Sequence edits to a nanobody modelled against CutA

The target was the divalent-cation tolerance protein CutA from Candidatus Marinimicrobia.

Target sequence: MDNNVFKVETTVDSLDVGEMIARITLSEKLCGCVQIIPDVTSYYHWNGKLTRSNEILVVFKTTTSRVSELMARIKEIHPYEIPEILAQEINLIDKGYHGWLDDVMKETPQ

Starting nanobody, numbered sequentially along the chain: QVQLVESGGGLVQAGGSLRLSCVVSGSTISNHIMGWYRQAPGKQRELVAAIIRDYITYYVDSVKGRFTISKDNAKKTVYLQMNSLKPEDTADYFCNLPGRVPGGGQVWGQGTQVTVSS

Predicted structure:
């Protein structure tokens, strides 16, 4: 397959921001599907302290041809100074879903 | 303490125009993300428009071509110019300032009512 599928994910601290990012990236055809998973507990060190916060996970499905642009756009519109933005290639995918994603992603925005 | 105060709402006939203002105190707004949201009675709050890092704008489909978001960083003010208003635009309108770090929280204004009569 020439145009494989990627999962991209980021975290935000409100549903309103997650929806904004999803709407922008979908309207620009940078992804075909976005899932928003609330109530994520994040642990990490920040300024030398173990920190706990409640976050929201946003998961995007996109293609090889758009993944770099999607990641750059998420970074540009993300409210955090240093946002988590990760991408993972999908090795096996249902044919029907892959076809649908390819179709949605081939339309030119505007 | 960061506060957002909306103004400019009111009663207008369909096809008319209104300009909403959101004044921010206690923070700068340059290089921030600001959004306008609306909530009609009995419905969930929804995004209307966003201005991102001073130059990127986004509009939901129902308002594209009719609404314009803008800002004045020196006045710490975000605007929503609403043209060609429809009865479906009737709602409380809120501005929003998201947090810049995990757990930083977002700030909402108290809202301004827009009523569009047919």
């Amino acid at each position: 397959m020439d145009n494989n599928v990627f999962k991209v994910e980021t975290t935000v601290d409100s549903l309103d921001v997650g929806e904004m990012i999803a709407r922008i990236t979908l309207s620009e055809k940078l992804c075909g599907c976005v899932q928003i998973i609330p109530d994520v507990t994040s642990y990490y060190h920040w300024n030398g302290k173990l920190t706990r916060s409640n976050e929201i996970l946003v998961v995007f499905k996109t293609t090889t041809s758009r993944v770099s642009e999607l990641m750059a756009r998420i970074k540009e519109i993300h409210p955090y100074e240093i946002p988590e933005i990760l991408a993972q290639e999908i090795n096996l995918i249902d044919k029907g879903y892959h076809g649908w994603l390819d179709d949605v992603m081939k339309e030119t925005p505007q | 303490q960061v506060q957002l105060v909306e103004s400019g709402g009111g009663l207008v006939q369909a096809g008319g125009s209104l300009r909403l203002s959101c004044v921010v105190s206690g923070s700068t707004i340059s290089n921030h993300i600001m959004g306008w949201y609306r909530q009609a009675p009995g419905k969930q709050r929804e995004l209307v428009a966003a201005i991102i890092r001073d130059y990127i704008t986004y509009y939901v489909d129902s308002v594209k071509g009719r609404f314009t978001i803008s800002k004045d960083n020196a006045k710490k003010t975000v605007y929503l110019q609403m043209n060609s208003l429809k009865p479906e635009d009737t709602a409380d309108y809120f501005c929003n300032l998201p947090g810049r770090v995990p757990g930083g929280g977002q700030v909402w204004g108290q809202g301004t009512q827009v009523t569009v009569s047919s």

All structures and rankings were computed predictions, and none was tested by experiment.

The design carrying Y55H ranked level with the starting sequence and was not kept. In CDR2, Y55 had hydrogen-bonded to target E76, whereas the shorter histidine only grazed it. Binder V101 also gained contact with target W46. The tyrosine's hydrogen bond appeared dispensable.

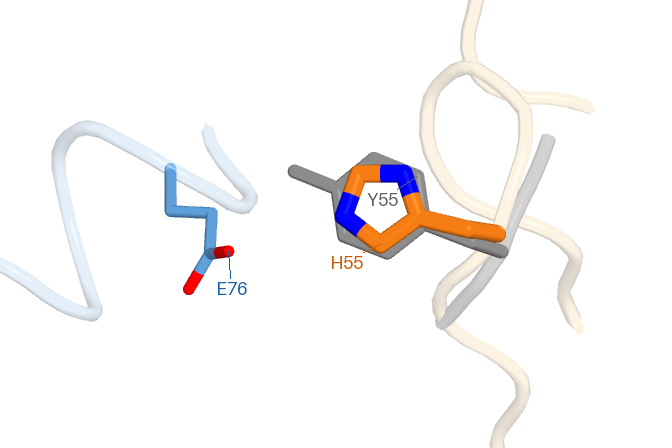
Y55H beside target E76, with the old side chain in gray, the new one in orange and target residues in blue. Dashes in these pictures mark polar contacts in a single prediction; the text follows the consensus of the predictions, so the two can differ.

With I33V, the design ranked higher and became the parent sequence. This CDR1 position packed against target M20 and P79 both before and after the edit. Valine is one carbon smaller and may have fitted that nonpolar surface more easily, but the unchanged contacts did not explain the gain.

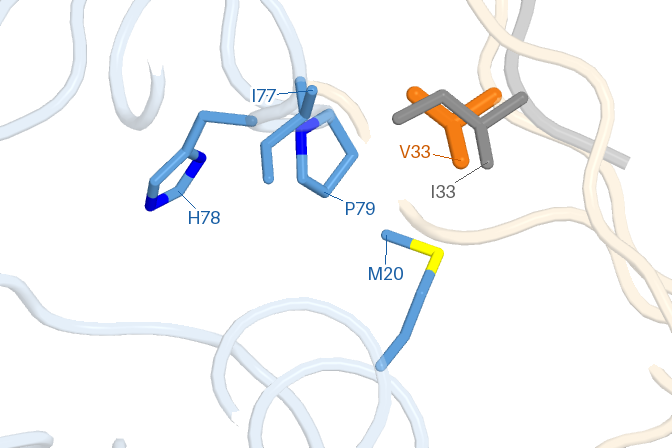
I33V with target M20, I77, H78 and P79.

The P102M design ranked far lower than the parent sequence. In CDR3, proline had rested against target Y44, E55 and Y80. Methionine lost Y80 and made backbone hydrogen bonds with target Y44 and S53. The binder also shifted, separating its V33 from target M20 and its Y37 from target D16. A flexible, nonpolar chain may have been a poor substitute for a rigid ring beside an acidic residue.

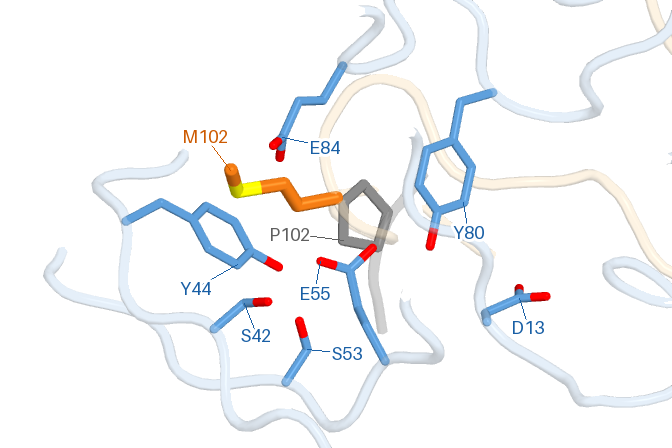
P102M with target residues including Y44, S53, E55 and Y80.

Y58W produced a lower-ranking design. Like tyrosine, the tryptophan in CDR2 lay against R23 and I24 on a target helix. Binder G99 gained a backbone hydrogen bond to target D13, but binder A50 lost contact with target M20, suggesting that the larger ring disturbed nearby packing.

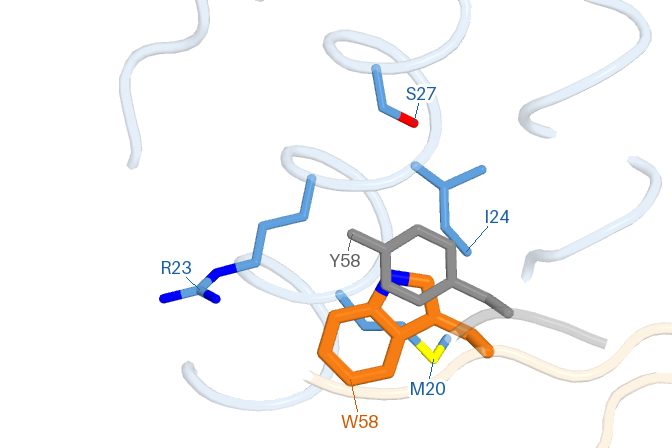
Y58W with target M20, R23, I24 and S27.

The pair Y58W/G103A also ranked below the parent sequence. W58 now contacted target M20 and I24 but not R23. In CDR3, A103 traded glycine's backbone hydrogen bond to target D13 for one to target Y44, against which it also packed. Binder A50 again left target M20, and binder R100 lost its salt bridge to target E81. The alanine did not rescue the tryptophan edit.

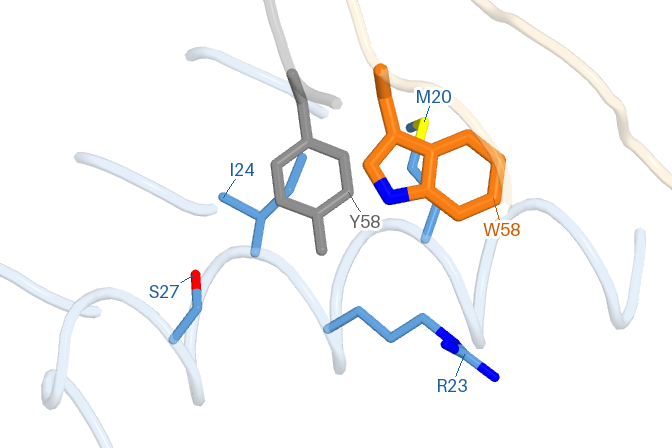
Y58W in the double edit, with target M20, R23, I24 and S27.

I56T/P102L ranked far lower, and the design could not be placed reliably on the target. In the parent sequence, I56 of CDR2 had packed against target E76, and P102 against target Y44, E55 and Y80. Leucine may have shared methionine's drawbacks at 102, although the smaller, more polar T56 could also have contributed.

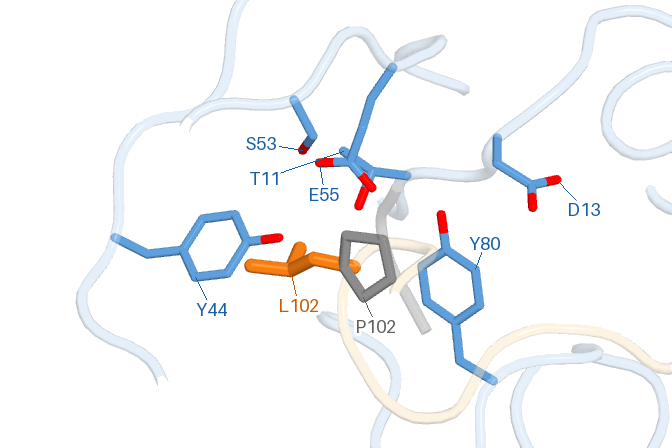
P102L with target residues including Y44, E55 and Y80.

V101F left the ranking essentially unchanged and was not adopted. Both side chains at this CDR3 position merely brushed target D13 and Y80, so the ring added no substantial packing. Binder G105 lost its backbone hydrogen bond to target D13 without an evident net cost.

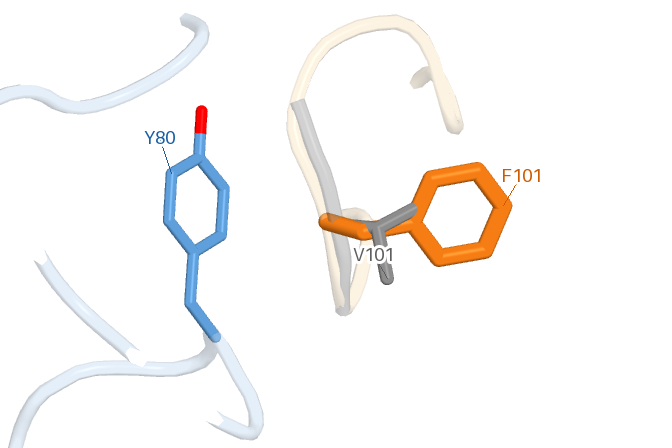
V101F beside target Y80.

The CDR3 edits P98L/G99S raised the design above the parent sequence, and both were carried forward. L98 retained proline's packing against target V17 and P79, while S99, like glycine, made only marginal contact. Elsewhere, binder I52 and Y58 gained target M20 as V33 and A50 lost it, binder I56 reached target I77, and binder Y37 lost its hydrogen bond to the backbone of target D16. The benefit may have come from this redistribution of nonpolar packing, but neither edit was tested alone.

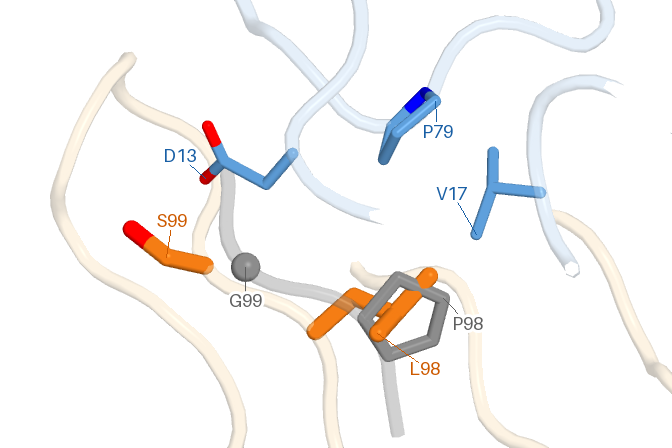
P98L/G99S with target D13, V17 and P79.

For L98F, the design ranked about the same as the new parent sequence, so leucine stayed. Phenylalanine covered the same target residues, V17 and P79, and binder Y37 gained a hydrogen bond to target D16. This nonpolar patch seemed to accept either side chain without rewarding extra bulk.

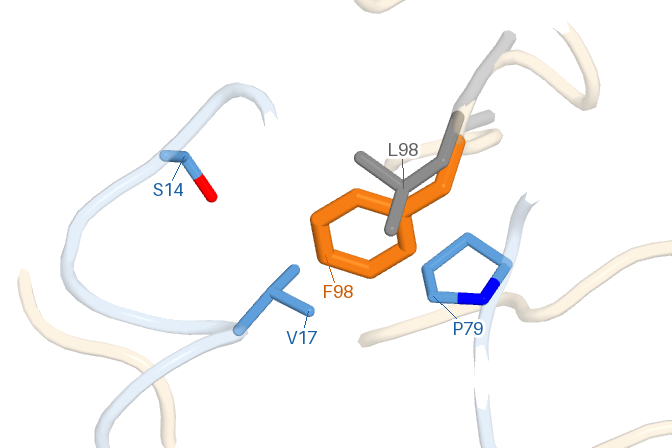
L98F with target S14, V17 and P79.

P102R ranked higher and entered the parent sequence. By this stage, proline had packed against target W46 and Y80, with a backbone hydrogen bond to target Y44. Arginine instead lay against target Y44, E55 and Y80 and formed salt bridges with target E55 and E84. Its long chain can pack along aromatic rings while its positive tip pairs with carboxylates, which plausibly explained why it helped where uncharged methionine had not.

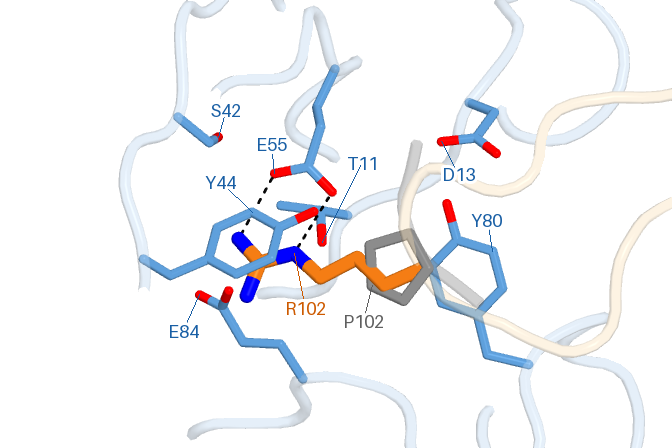
P102R with target residues including Y44, E55, Y80 and E84.

With H32R/R100P, the ranking barely moved, and the parent sequence was retained. Neither residue at CDR1 position 32 made a persistent target contact. In CDR3, P100 preserved arginine's packing against target E81 and the hydrogen bond between their backbones, suggesting that the main chain mattered more here than the charge.

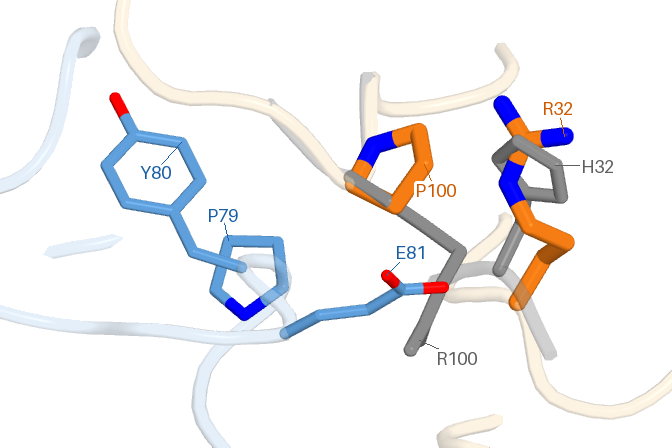
H32R/R100P with target P79, Y80 and E81.

The I52L/V101G design ranked far lower. In CDR2, isoleucine had spanned target M20 and I77, but leucine reached only I77. Glycine at 101 gave up the packing that valine now made against target W46. Binder R53 also lost its hydrogen bond to the backbone of target H78, and binder R102 its salt bridge to target E84. Reduced nonpolar contact or a looser CDR3 could have been responsible, and the two edits were not separated.

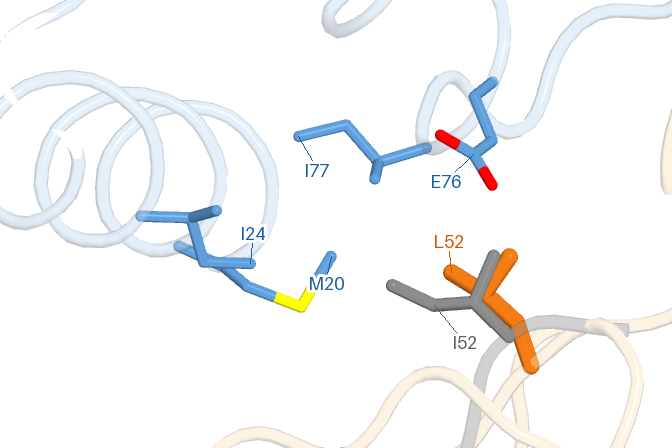
I52L with target M20, I24, E76 and I77.

I56V gave a design that ranked alongside the parent sequence and was set aside. The shorter side chain kept target I77 but no longer packed against target E76, so that contact apparently contributed little.

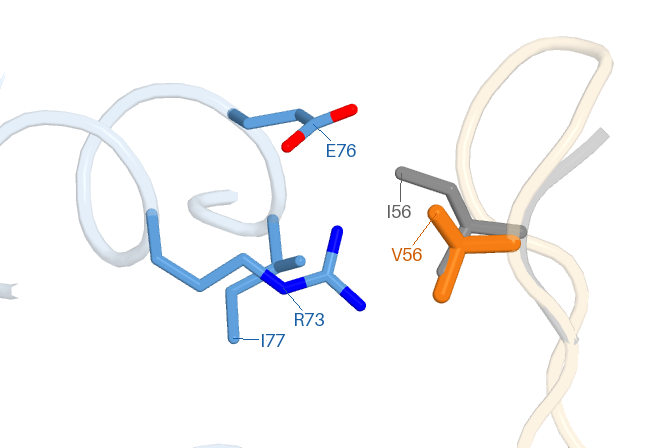
I56V with target R73, E76 and I77.

R102F/G103H sent the design far lower in the ranking. F102 packed against target Y44 and W46 but could not form arginine's salt bridges to target E55 and E84. Where glycine had made little contact, H103 lay against target Y44, E55 and Y80 and hydrogen-bonded to E55. Binder L98 also lost target P79. The result was consistent with a preference for positive charge at 102, although histidine may have shared the blame.

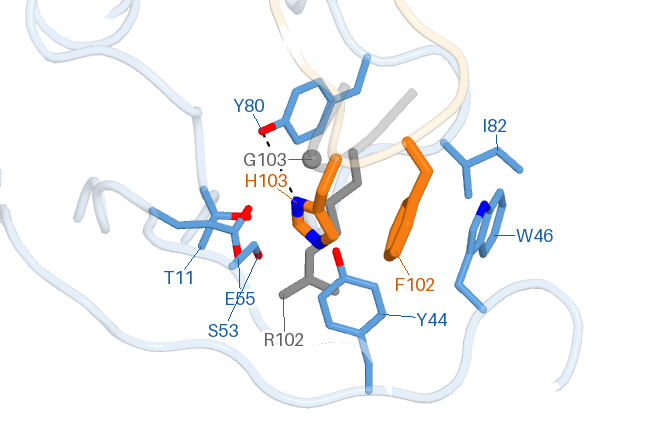
R102F/G103H with target residues including Y44, W46, E55 and Y80.

The Y58K/G103V design ranked far below the parent sequence, with no dependable docking arrangement. Y58 had covered target M20, R23 and I24, while G103 had only skimmed target Y44, S53 and Y80. Lysine would remove an aromatic surface and put positive charge near R23, and branched valine could constrain the loop, but neither explanation could be checked against contacts.

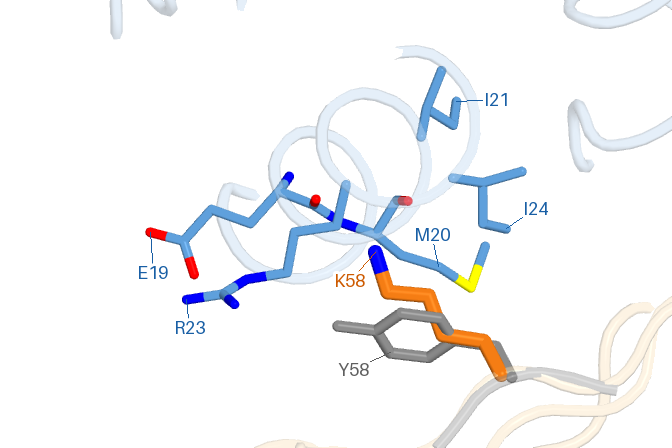
Y58K laid onto the parent sequence's pose, with target residues including M20, R23 and I24.

Y55E/G103E ranked neither clearly higher nor lower and was not kept. Position 55 had no lasting target contact before or after. Unlike glycine, E103 hydrogen-bonded to target Y44 and packed against target Y44, W46 and T51, while binder D61 gained a salt bridge to target R23. Position 103 could therefore hold a sizeable side chain, though the added contacts brought no net gain.

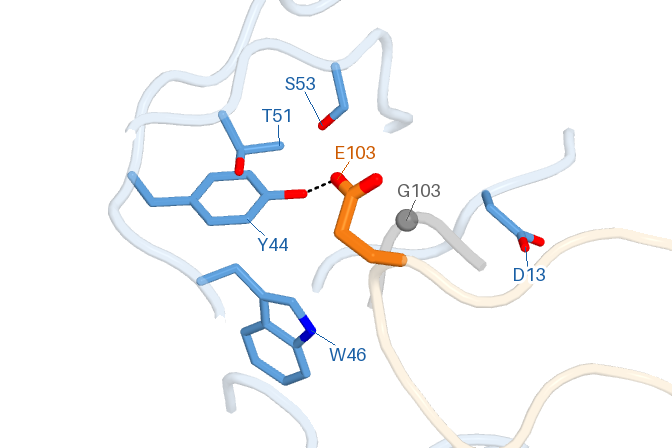
G103E with target D13, Y44, W46, T51 and S53.

R53H/S99D ranked on a par with the parent sequence, which was retained. In CDR2, R53 had hydrogen-bonded to the backbone of target E76 and H78, and histidine kept only the bond to E76. D99 remained as peripheral to target P79 and Y80 as serine had been. Both changes appeared to be tolerated.

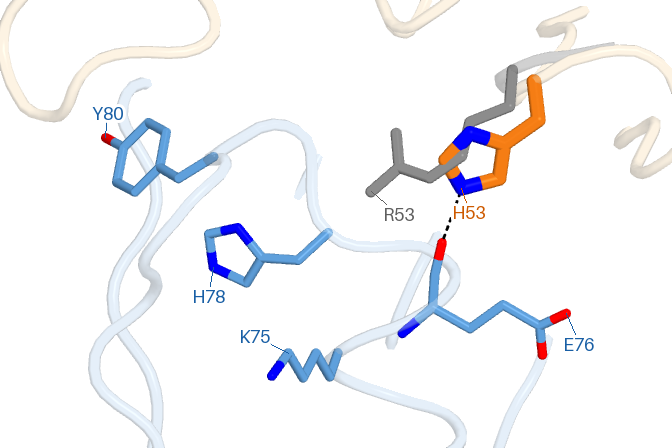
R53H with target K75, E76, H78 and Y80.

The best design carried I33V/P98L/G99S/P102R. It ranked far higher than the starting nanobody, and its interface was predicted with confidence.

Final sequence: QVQLVESGGGLVQAGGSLRLSCVVSGSTISNHVMGWYRQAPGKQRELVAAIIRDYITYYVDSVKGRFTISKDNAKKTVYLQMNSLKPEDTADYFCNLLSRVRGGGQVWGQGTQVTVSS

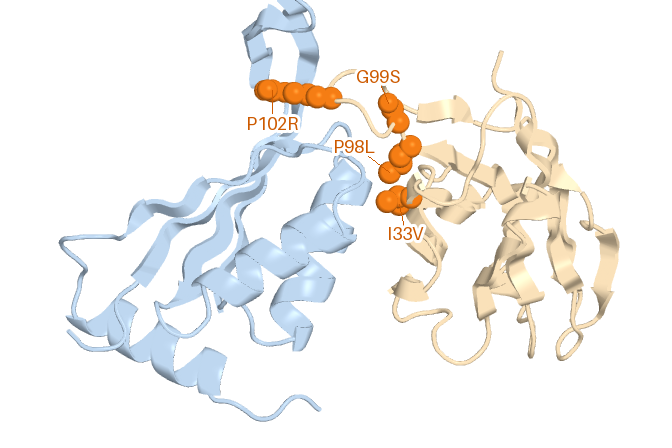
The final complex, with the target in pale blue, the binder in pale orange and side chains that differ from the start as orange spheres.

Overall, the predictions favored closely fitted nonpolar side chains over target M20, I24, I77 and P79. These were valine at binder position 33, isoleucine at 52, isoleucine or valine at 56, tyrosine at 58 and leucine or phenylalanine at 98, with framework Y37 and L47 resting against target D16. Among the aromatic and acidic target residues Y44, Y80, E55 and E84, they favored arginine at binder position 102, with neighboring V101 against target W46. Hydrogen bonds involving the backbone tied binder positions 53, 100 and 105 to target E76, E81 and D13, respectively, while binder positions 32, 55 and 99 appeared permissive.

The predictions disfavored methionine at 102 and tryptophan at 58. Leucine or phenylalanine at 102, lysine at 58, leucine at 52, threonine at 56, glycine at 101 and histidine or valine at 103 also warranted caution, although each was seen only as part of a double edit.